# A nanobody against a Mesorhizobium SH3 domain-containing protein

The target was an SH3 domain-containing protein from Mesorhizobium, with the sequence: MATMSSFNSTPRLLVLATVACGLLAPAAAQERMVVRADDAKRRTCPSEQCGIVGRFFSGESVPVFERADGWSRVSLYYTAGCHDGRSSFVEVGHDECTKANGIVQGEFAEWVKSAFLAAEAGS

The starting nanobody was: EVQLVESGGGLVQPGGSLRLSCAASGGTSGIKARGWFRQAPGKEREFVAAINLRFGPTAYADSVKGRFTISADNSKNTAYLQMNSLKPEDTAVYYCAKISGSSWSDWGQGTLVTVSS

Modelled complex:
Amino acid sequence: MATMSSFNSTPRLLVLATVACGLLAPAAAQERMVVRADDAKRRTCPSEQCGIVGRFFSGESVPVFERADGWSRVSLYYTAGCHDGRSSFVEVGHDECTKANGIVQGEFAEWVKSAFLAAEAGS
Amino acid sequence: EVQLVESGGGLVQPGGSLRLSCAASGGTSGIKARGWFRQAPGKEREFVAAINLRFGPTAYADSVKGRFTISADNSKNTAYLQMNSLKPEDTAVYYCAKISGSSWSDWGQGTLVTVSS
């Protein structure tokens, strides 16, 4: 069994030995995309069945935090404004404060179809 | 823990304006949202307006859109409801509430708004 020399282990040692060369990585920039549809619905979960809290217009820059099943999450989680089992912040469609509508412990996030988003021009 | 006190209600003629205030005291640092509800005689309490204090939209009941504006001044721990173009059907006791957990809580005692000629 030929073990490589300690130099073959140096990728570890170089990483450890170069603390002065180990620049702190900058915080990863928040991924952003541009909306390319004038009526991109902002939904409470990644489905066409979920409630609508609003819409975007073409040209808006939005953050993307995660993707699921052809949808992009474009917000942090926030309160759904639940009262008597219904969300005060849902404008159209299903407003039930349920897991099926993306509301867990009174919070949801906003989802948009990924097909409505494009990379920012000039990046 | 959090105590909410409404003020600014009164008698106003149709087409008039009022500004309601909702002062919060106690442990206010965990508040996620402020909101206004109203209850007319013989009716259930209904949602009027809400504002997210960190992320998320401002919301209004359809019956008040374009006429009412909710706002908040975190330095004063106070939420406001600017009510313009008031109608007789806006007559109600107006309550404020907040969210720190998962639903609206810590309801104030209410302030009466009467819109009448």

The site consisted mostly of target loops, including S75 to H83, S88 to E91 and Q105 to E110, together with the strand residues R42 and V53. At the start, the nanobody's CDR2 lay against target L76, Y78 and F89, and its CDR3 against G81, C82, H83, S88 and Q105. Binder K32 and K65 formed salt bridges with target E107 and E91, respectively. Nanobody residues are numbered sequentially along the chain, not by an antibody scheme.

All structures and changes in binding described here were computed, and none was measured in a laboratory. Each step made one substitution in the template, meaning the best design up to that point, and was compared with it.

## Binder residues near target F89, T79 and C82

Step 1, N52G in CDR2, was strongly disfavored by the calculation. The asparagine had packed against target F89, and with glycine the complex could not be modelled with confidence. Glycine removes the side chain and frees the backbone, so the loop may have lost both a contact and some of its shape. The starting design remained the template.

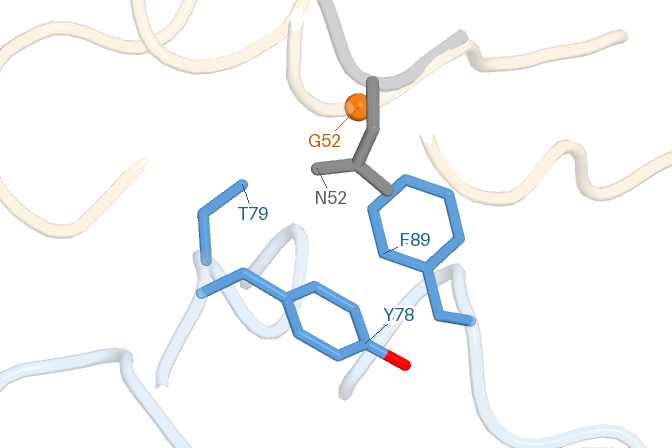
Binder substitution N52G near target Y78, T79 and F89, with the old side chain in gray, the new residue in orange and the target's residues in blue. Dashes in these pictures mark polar contacts in a single prediction; the discussion ignores those that don't recur across predictions.

In step 2, S103T in CDR3 left predicted binding essentially unchanged. Serine and threonine both just grazed target C82. The added methyl group apparently found neither a useful contact nor an obstacle, and serine was retained.

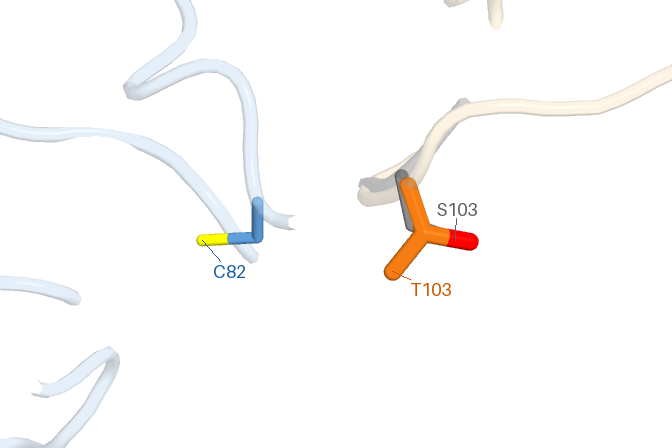
Binder S103T beside target C82.

With A33E in CDR1, step 3, predicted binding was far weaker. The alanine had made only marginal contact with target T79, and the variant had no reliable placement on the target. A slight contact need not mean spare room: the longer, charged glutamate probably did not fit where a methyl group had.

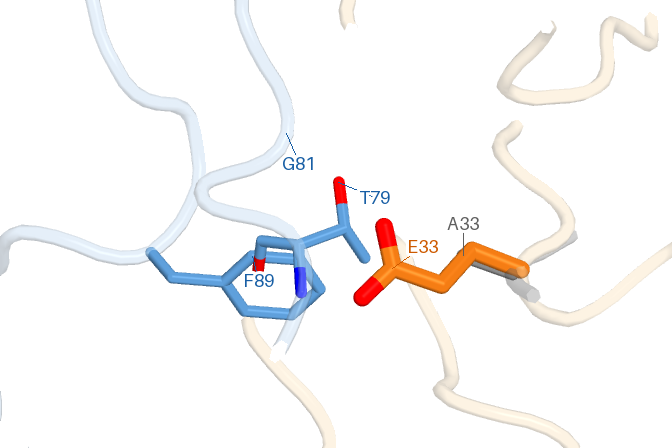
Binder A33E laid onto the earlier design's pose, with target T79, G81 and F89.

Step 4 introduced S103F, which was inferior by the score. The phenylalanine packed on target C82, binder N52 gained contact with Y78, and binder S102 formed a hydrogen bond to the Q105 backbone. However, binder W104 lost its backbone-to-backbone hydrogen bond with C82 and its hydrogen bond to S88, while binder W107 lost its packing on H83. The large ring seems to have gained its contact by displacing its CDR3 neighbors, and it was not kept.

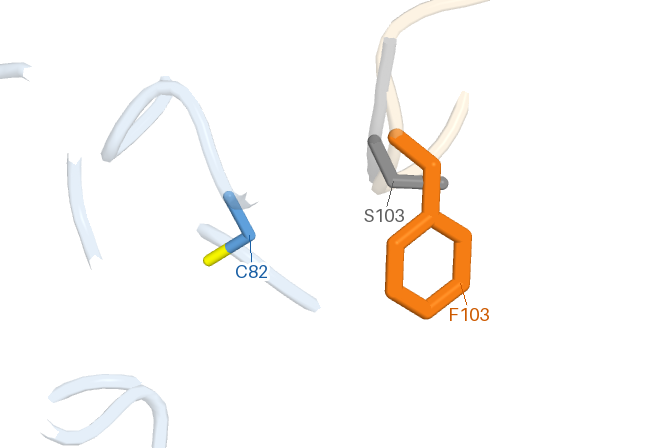
Binder S103F beside target C82.

## The CDR2 and CDR3 loops

The CDR2 substitution P57D, step 5, was predicted to bind much worse. Proline had rested against target Y78 and F89, whereas the aspartate variant yielded no dependable complex. Proline offers a nonpolar ring to aromatic partners and also restrains the backbone. Aspartate does neither and is costly to remove from water, so any of these differences could have contributed.

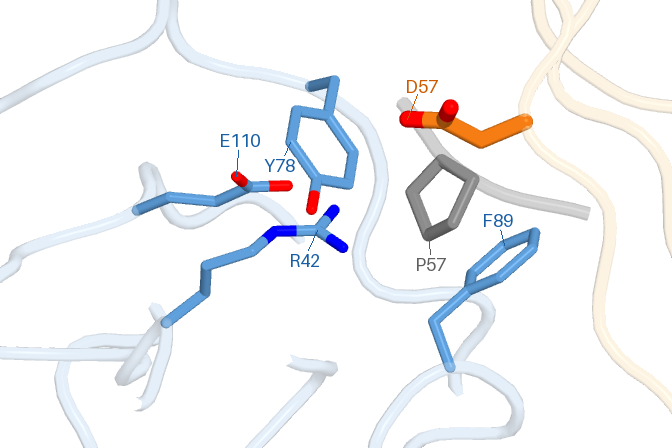
Binder P57D laid onto the earlier design's pose, with target R42, Y78, F89 and E110.

In step 6, W104Y in CDR3 was predicted to weaken binding greatly. The tryptophan had packed on target G81 and H83, hydrogen-bonded to the G81 backbone and to S88, and paired its own backbone with that of C82. With tyrosine, no convincing binding arrangement emerged. Aromatic character alone was evidently insufficient, perhaps because tyrosine has a smaller ring and presents its hydrogen-bond donor in a different place.

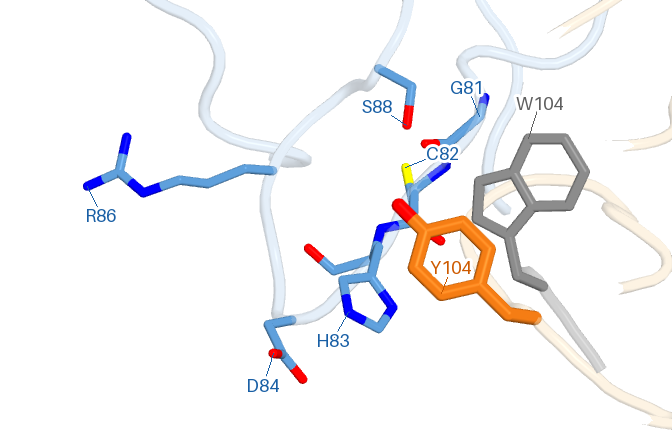
Binder W104Y laid onto the earlier design's pose, with target G81, C82, H83 and S88 among the residues drawn.

Step 7, I51R in CDR2, was about even with the template by the score. Arginine, like isoleucine, hardly reached target F89, although the adjacent binder N52 gained packing on Y78. So large a change of chemistry with so little effect suggested that this side chain pointed away from the site. It was not adopted.

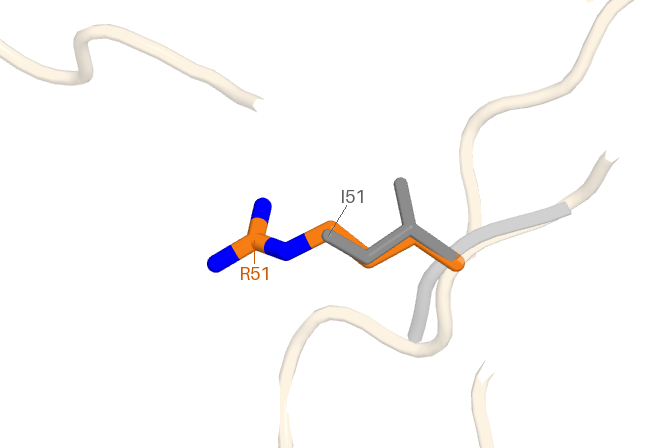
Binder I51R, with no target residue close enough to be drawn.

The calculation was similarly indifferent to S102N in CDR3, step 8. Both serine and asparagine packed against target Q105. One small polar residue apparently served as well as the other, and the template stayed as it was.

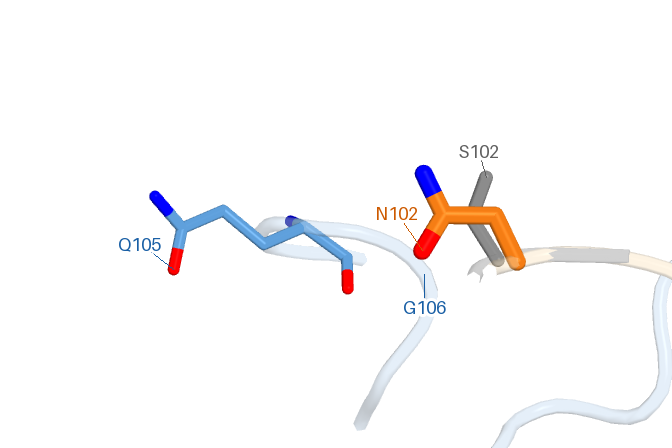
Binder S102N beside target Q105 and G106.

## Along the target's T79 to F89 segment

For step 9, A33Y, predicted binding was much weaker. Alanine's light touch on target T79 gave way to a complex too uncertain to interpret. Tyrosine is uncharged, so its resemblance to glutamate in outcome pointed to size as a likely shared problem.

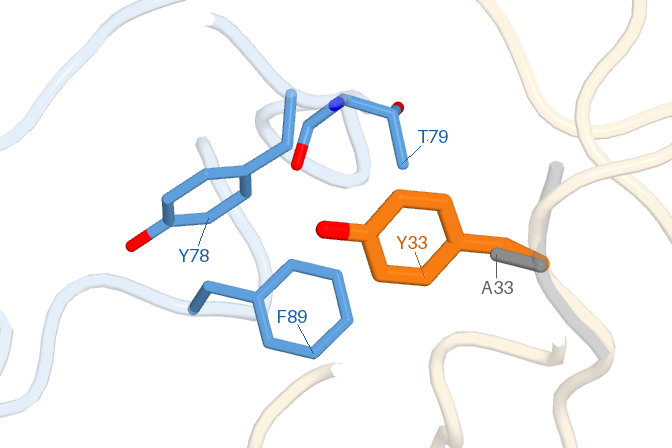
Binder A33Y laid onto the earlier design's pose, with target Y78, T79 and F89.

W104S, step 10, was far inferior by the score. No trustworthy model remained in which to look for tryptophan's former contacts with target G81, C82, H83 and S88. Serine can form hydrogen bonds and has the same backbone, but lacks the reach and surface of an indole. The backbone pairing with C82 may therefore have depended on a side chain that held CDR3 in place.

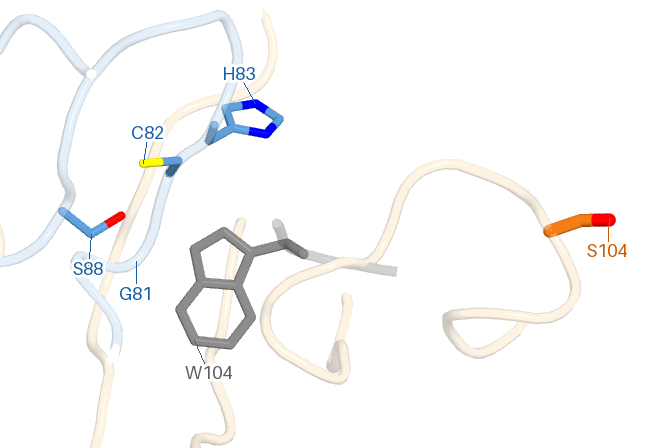
Binder W104S laid onto the earlier design's pose, with target G81, C82, H83 and S88.

In step 11, the CDR2 substitution T58A was predicted to bind worse and was discarded. Threonine and alanine each only brushed target F89, so the contacts did not explain the loss. One possibility is that the branched threonine helped support the local backbone.

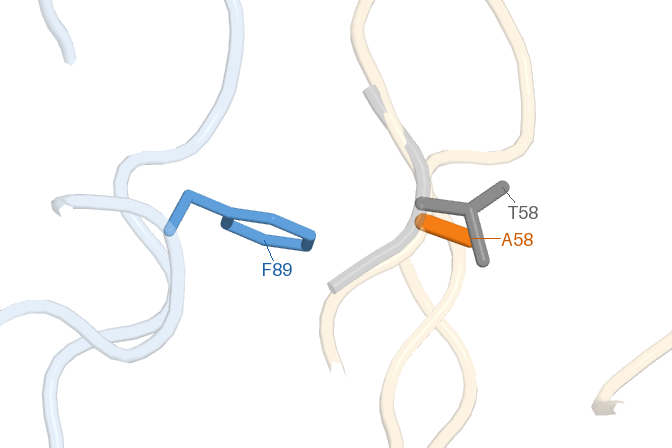
Binder T58A near target F89.

Step 12, I99V in CDR3, was favored by the calculation. Isoleucine had packed on target G81, whereas valine packed on T79. Valine keeps the branched, nonpolar character with one carbon fewer, which may have let CDR3 sit more comfortably against this loop. The I99V design became the template.

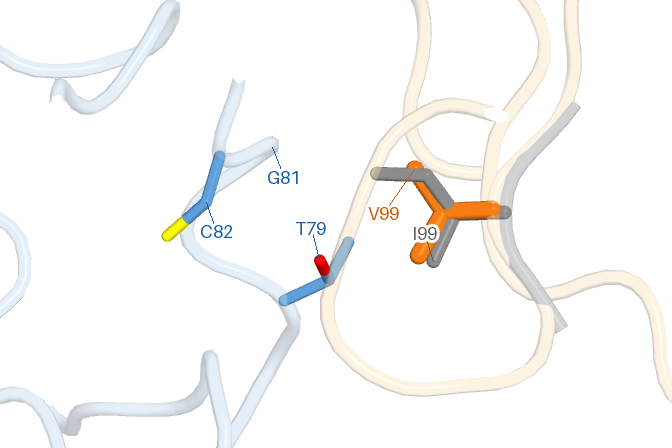
Binder I99V with target T79, G81 and C82.

## The binder surface around target Y78 and F89

In step 13, N52Y was predicted to weaken binding severely relative to the new template. Asparagine's packing on target F89 was not replaced by any credible arrangement of the two proteins. An aromatic residue might seem a natural partner for F89, but this position probably lacked room for a ring.

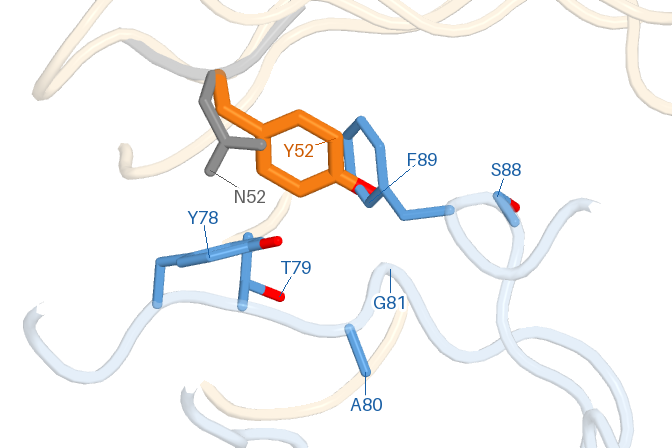
Binder N52Y laid onto the earlier design's pose, with target Y78, T79, G81 and F89 among the residues drawn.

N52E, step 14, was also heavily disfavored by the calculation. The neutral amide next to target F89 became a longer, charged side chain, and the predicted complex was again unreliable. Since glycine, tyrosine and glutamate had all fared badly, the position appeared to need asparagine's particular size and polarity, possibly to shape CDR2.

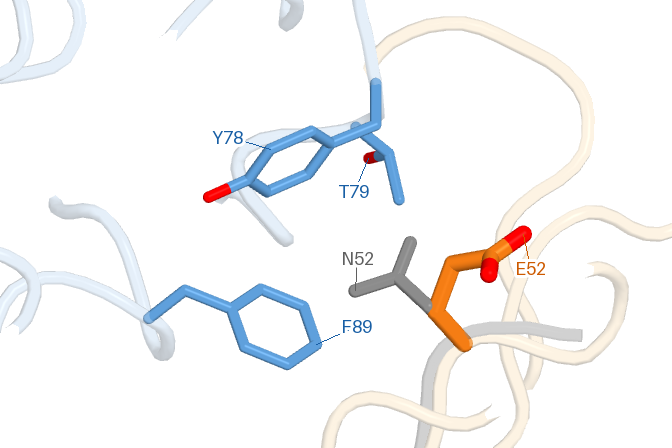
Binder N52E laid onto the earlier design's pose, with target Y78, T79 and F89.

The A33N variant of step 15 was predicted to bind far worse. Where alanine had grazed target T79, even this moderately sized, neutral residue left the binder without a well-defined position. All the replacements tried here were larger and more polar than alanine, consistent with a tight space suited to a methyl group.

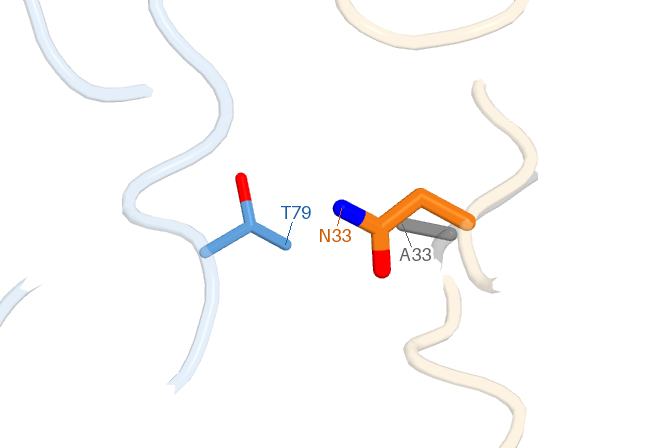
Binder A33N laid onto the earlier design's pose, with target T79.

Step 16 applied W104Y to the template carrying V99, and predicted binding was again far weaker. In this template, tryptophan no longer packed on target H83, but retained its G81 packing and its hydrogen bonds with G81, C82 and S88. Tyrosine once more gave no dependable complex, so the preference for tryptophan held in both backgrounds.

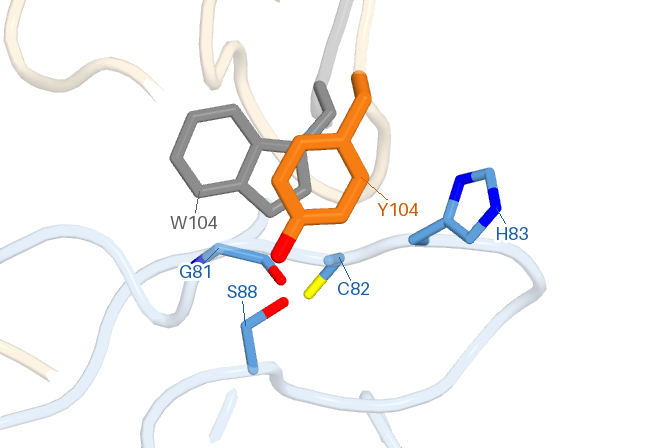
Binder W104Y laid onto the earlier design's pose, with target G81, C82, H83 and S88.

Step 17, I51F, was greatly inferior by the score. Isoleucine had scarcely touched target F89, so its contacts could not account for the variant's uncertain placement. Given that flexible arginine had been tolerated, a rigid ring may have disturbed the nanobody's own packing beneath CDR2.

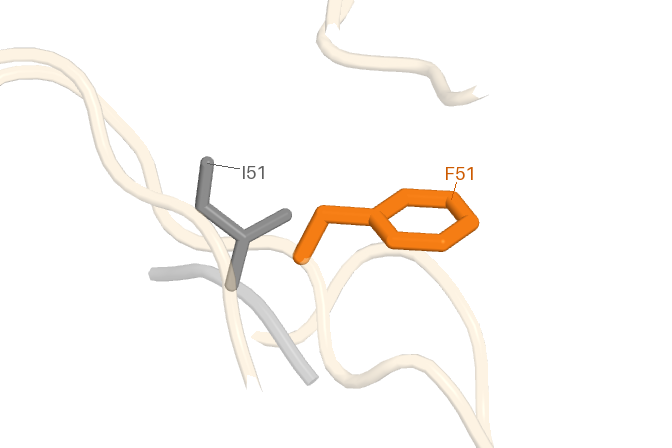
Binder I51F, with no target residue close enough to be drawn.

In step 18, A59Y in CDR2 was predicted to strengthen binding. Alanine had packed only on target F89. Tyrosine kept that contact, added packing on V53 and Y78, and formed hydrogen bonds with R42 and Y78. It apparently filled available space with a ring suited to the nonpolar surface and a hydroxyl able to reach polar partners.

The surrounding contacts shifted as well. Binder F47 and W104 gained packing on target F89, while binder N52 and P57 lost theirs, and binder K32 ceased to pack on T79. The net change was favorable, and this design became the template.

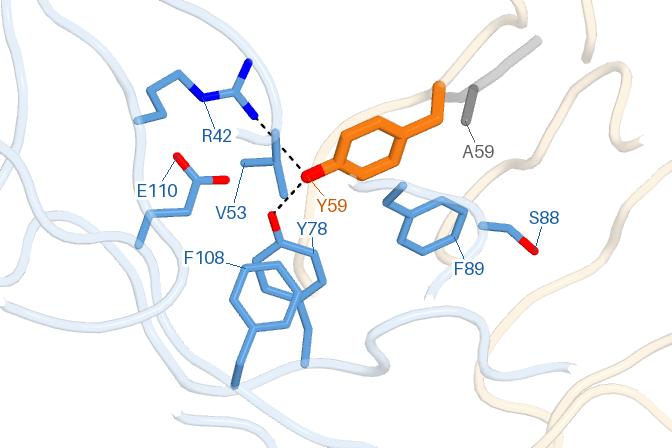
Binder A59Y with target R42, V53, Y78 and F89 among the residues drawn.

## The assembled interface

The best design overall carried I99V and A59Y. It was predicted to bind far better than the starting nanobody, and its interface was modelled with confidence.

Its sequence was: EVQLVESGGGLVQPGGSLRLSCAASGGTSGIKARGWFRQAPGKEREFVAAINLRFGPTYYADSVKGRFTISADNSKNTAYLQMNSLKPEDTAVYYCAKVSGSSWSDWGQGTLVTVSS

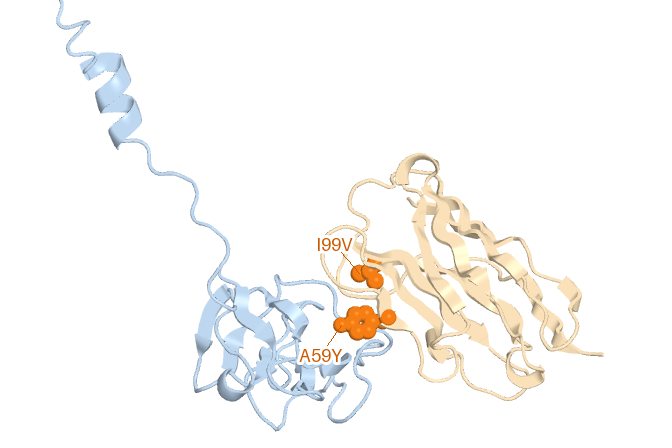
The whole final complex, with the target in pale blue, the binder in pale orange and the side chains that differ from the start as orange spheres.

The predictions favored a binder that covered the target's aromatic pair, Y78 and F89, while hydrogen-bonding to the backbone at G81 and C82. On the binder, that meant tyrosine at 59, reaching also to target R42 and V53, and tryptophan at 104, for which neither tyrosine nor serine sufficed. Compact valine was preferred to isoleucine at 99. Binder F47, A50, F55 and W107 supplied further packing, and K32 and K65 kept their salt bridges, but these positions were never varied.

The calculations also favored retaining alanine at binder position 33, asparagine at 52, proline at 57 and threonine at 58. Small polar residues were interchangeable at 102 and 103, and position 51 accepted isoleucine or arginine. The changes to avoid were enlargement at 33, an acidic residue at 52 or 57, glycine at 52, and an aromatic ring at 51, 52 or 103. Added bulk was favored only at 59, where the new side chain met both nonpolar and polar partners on the target.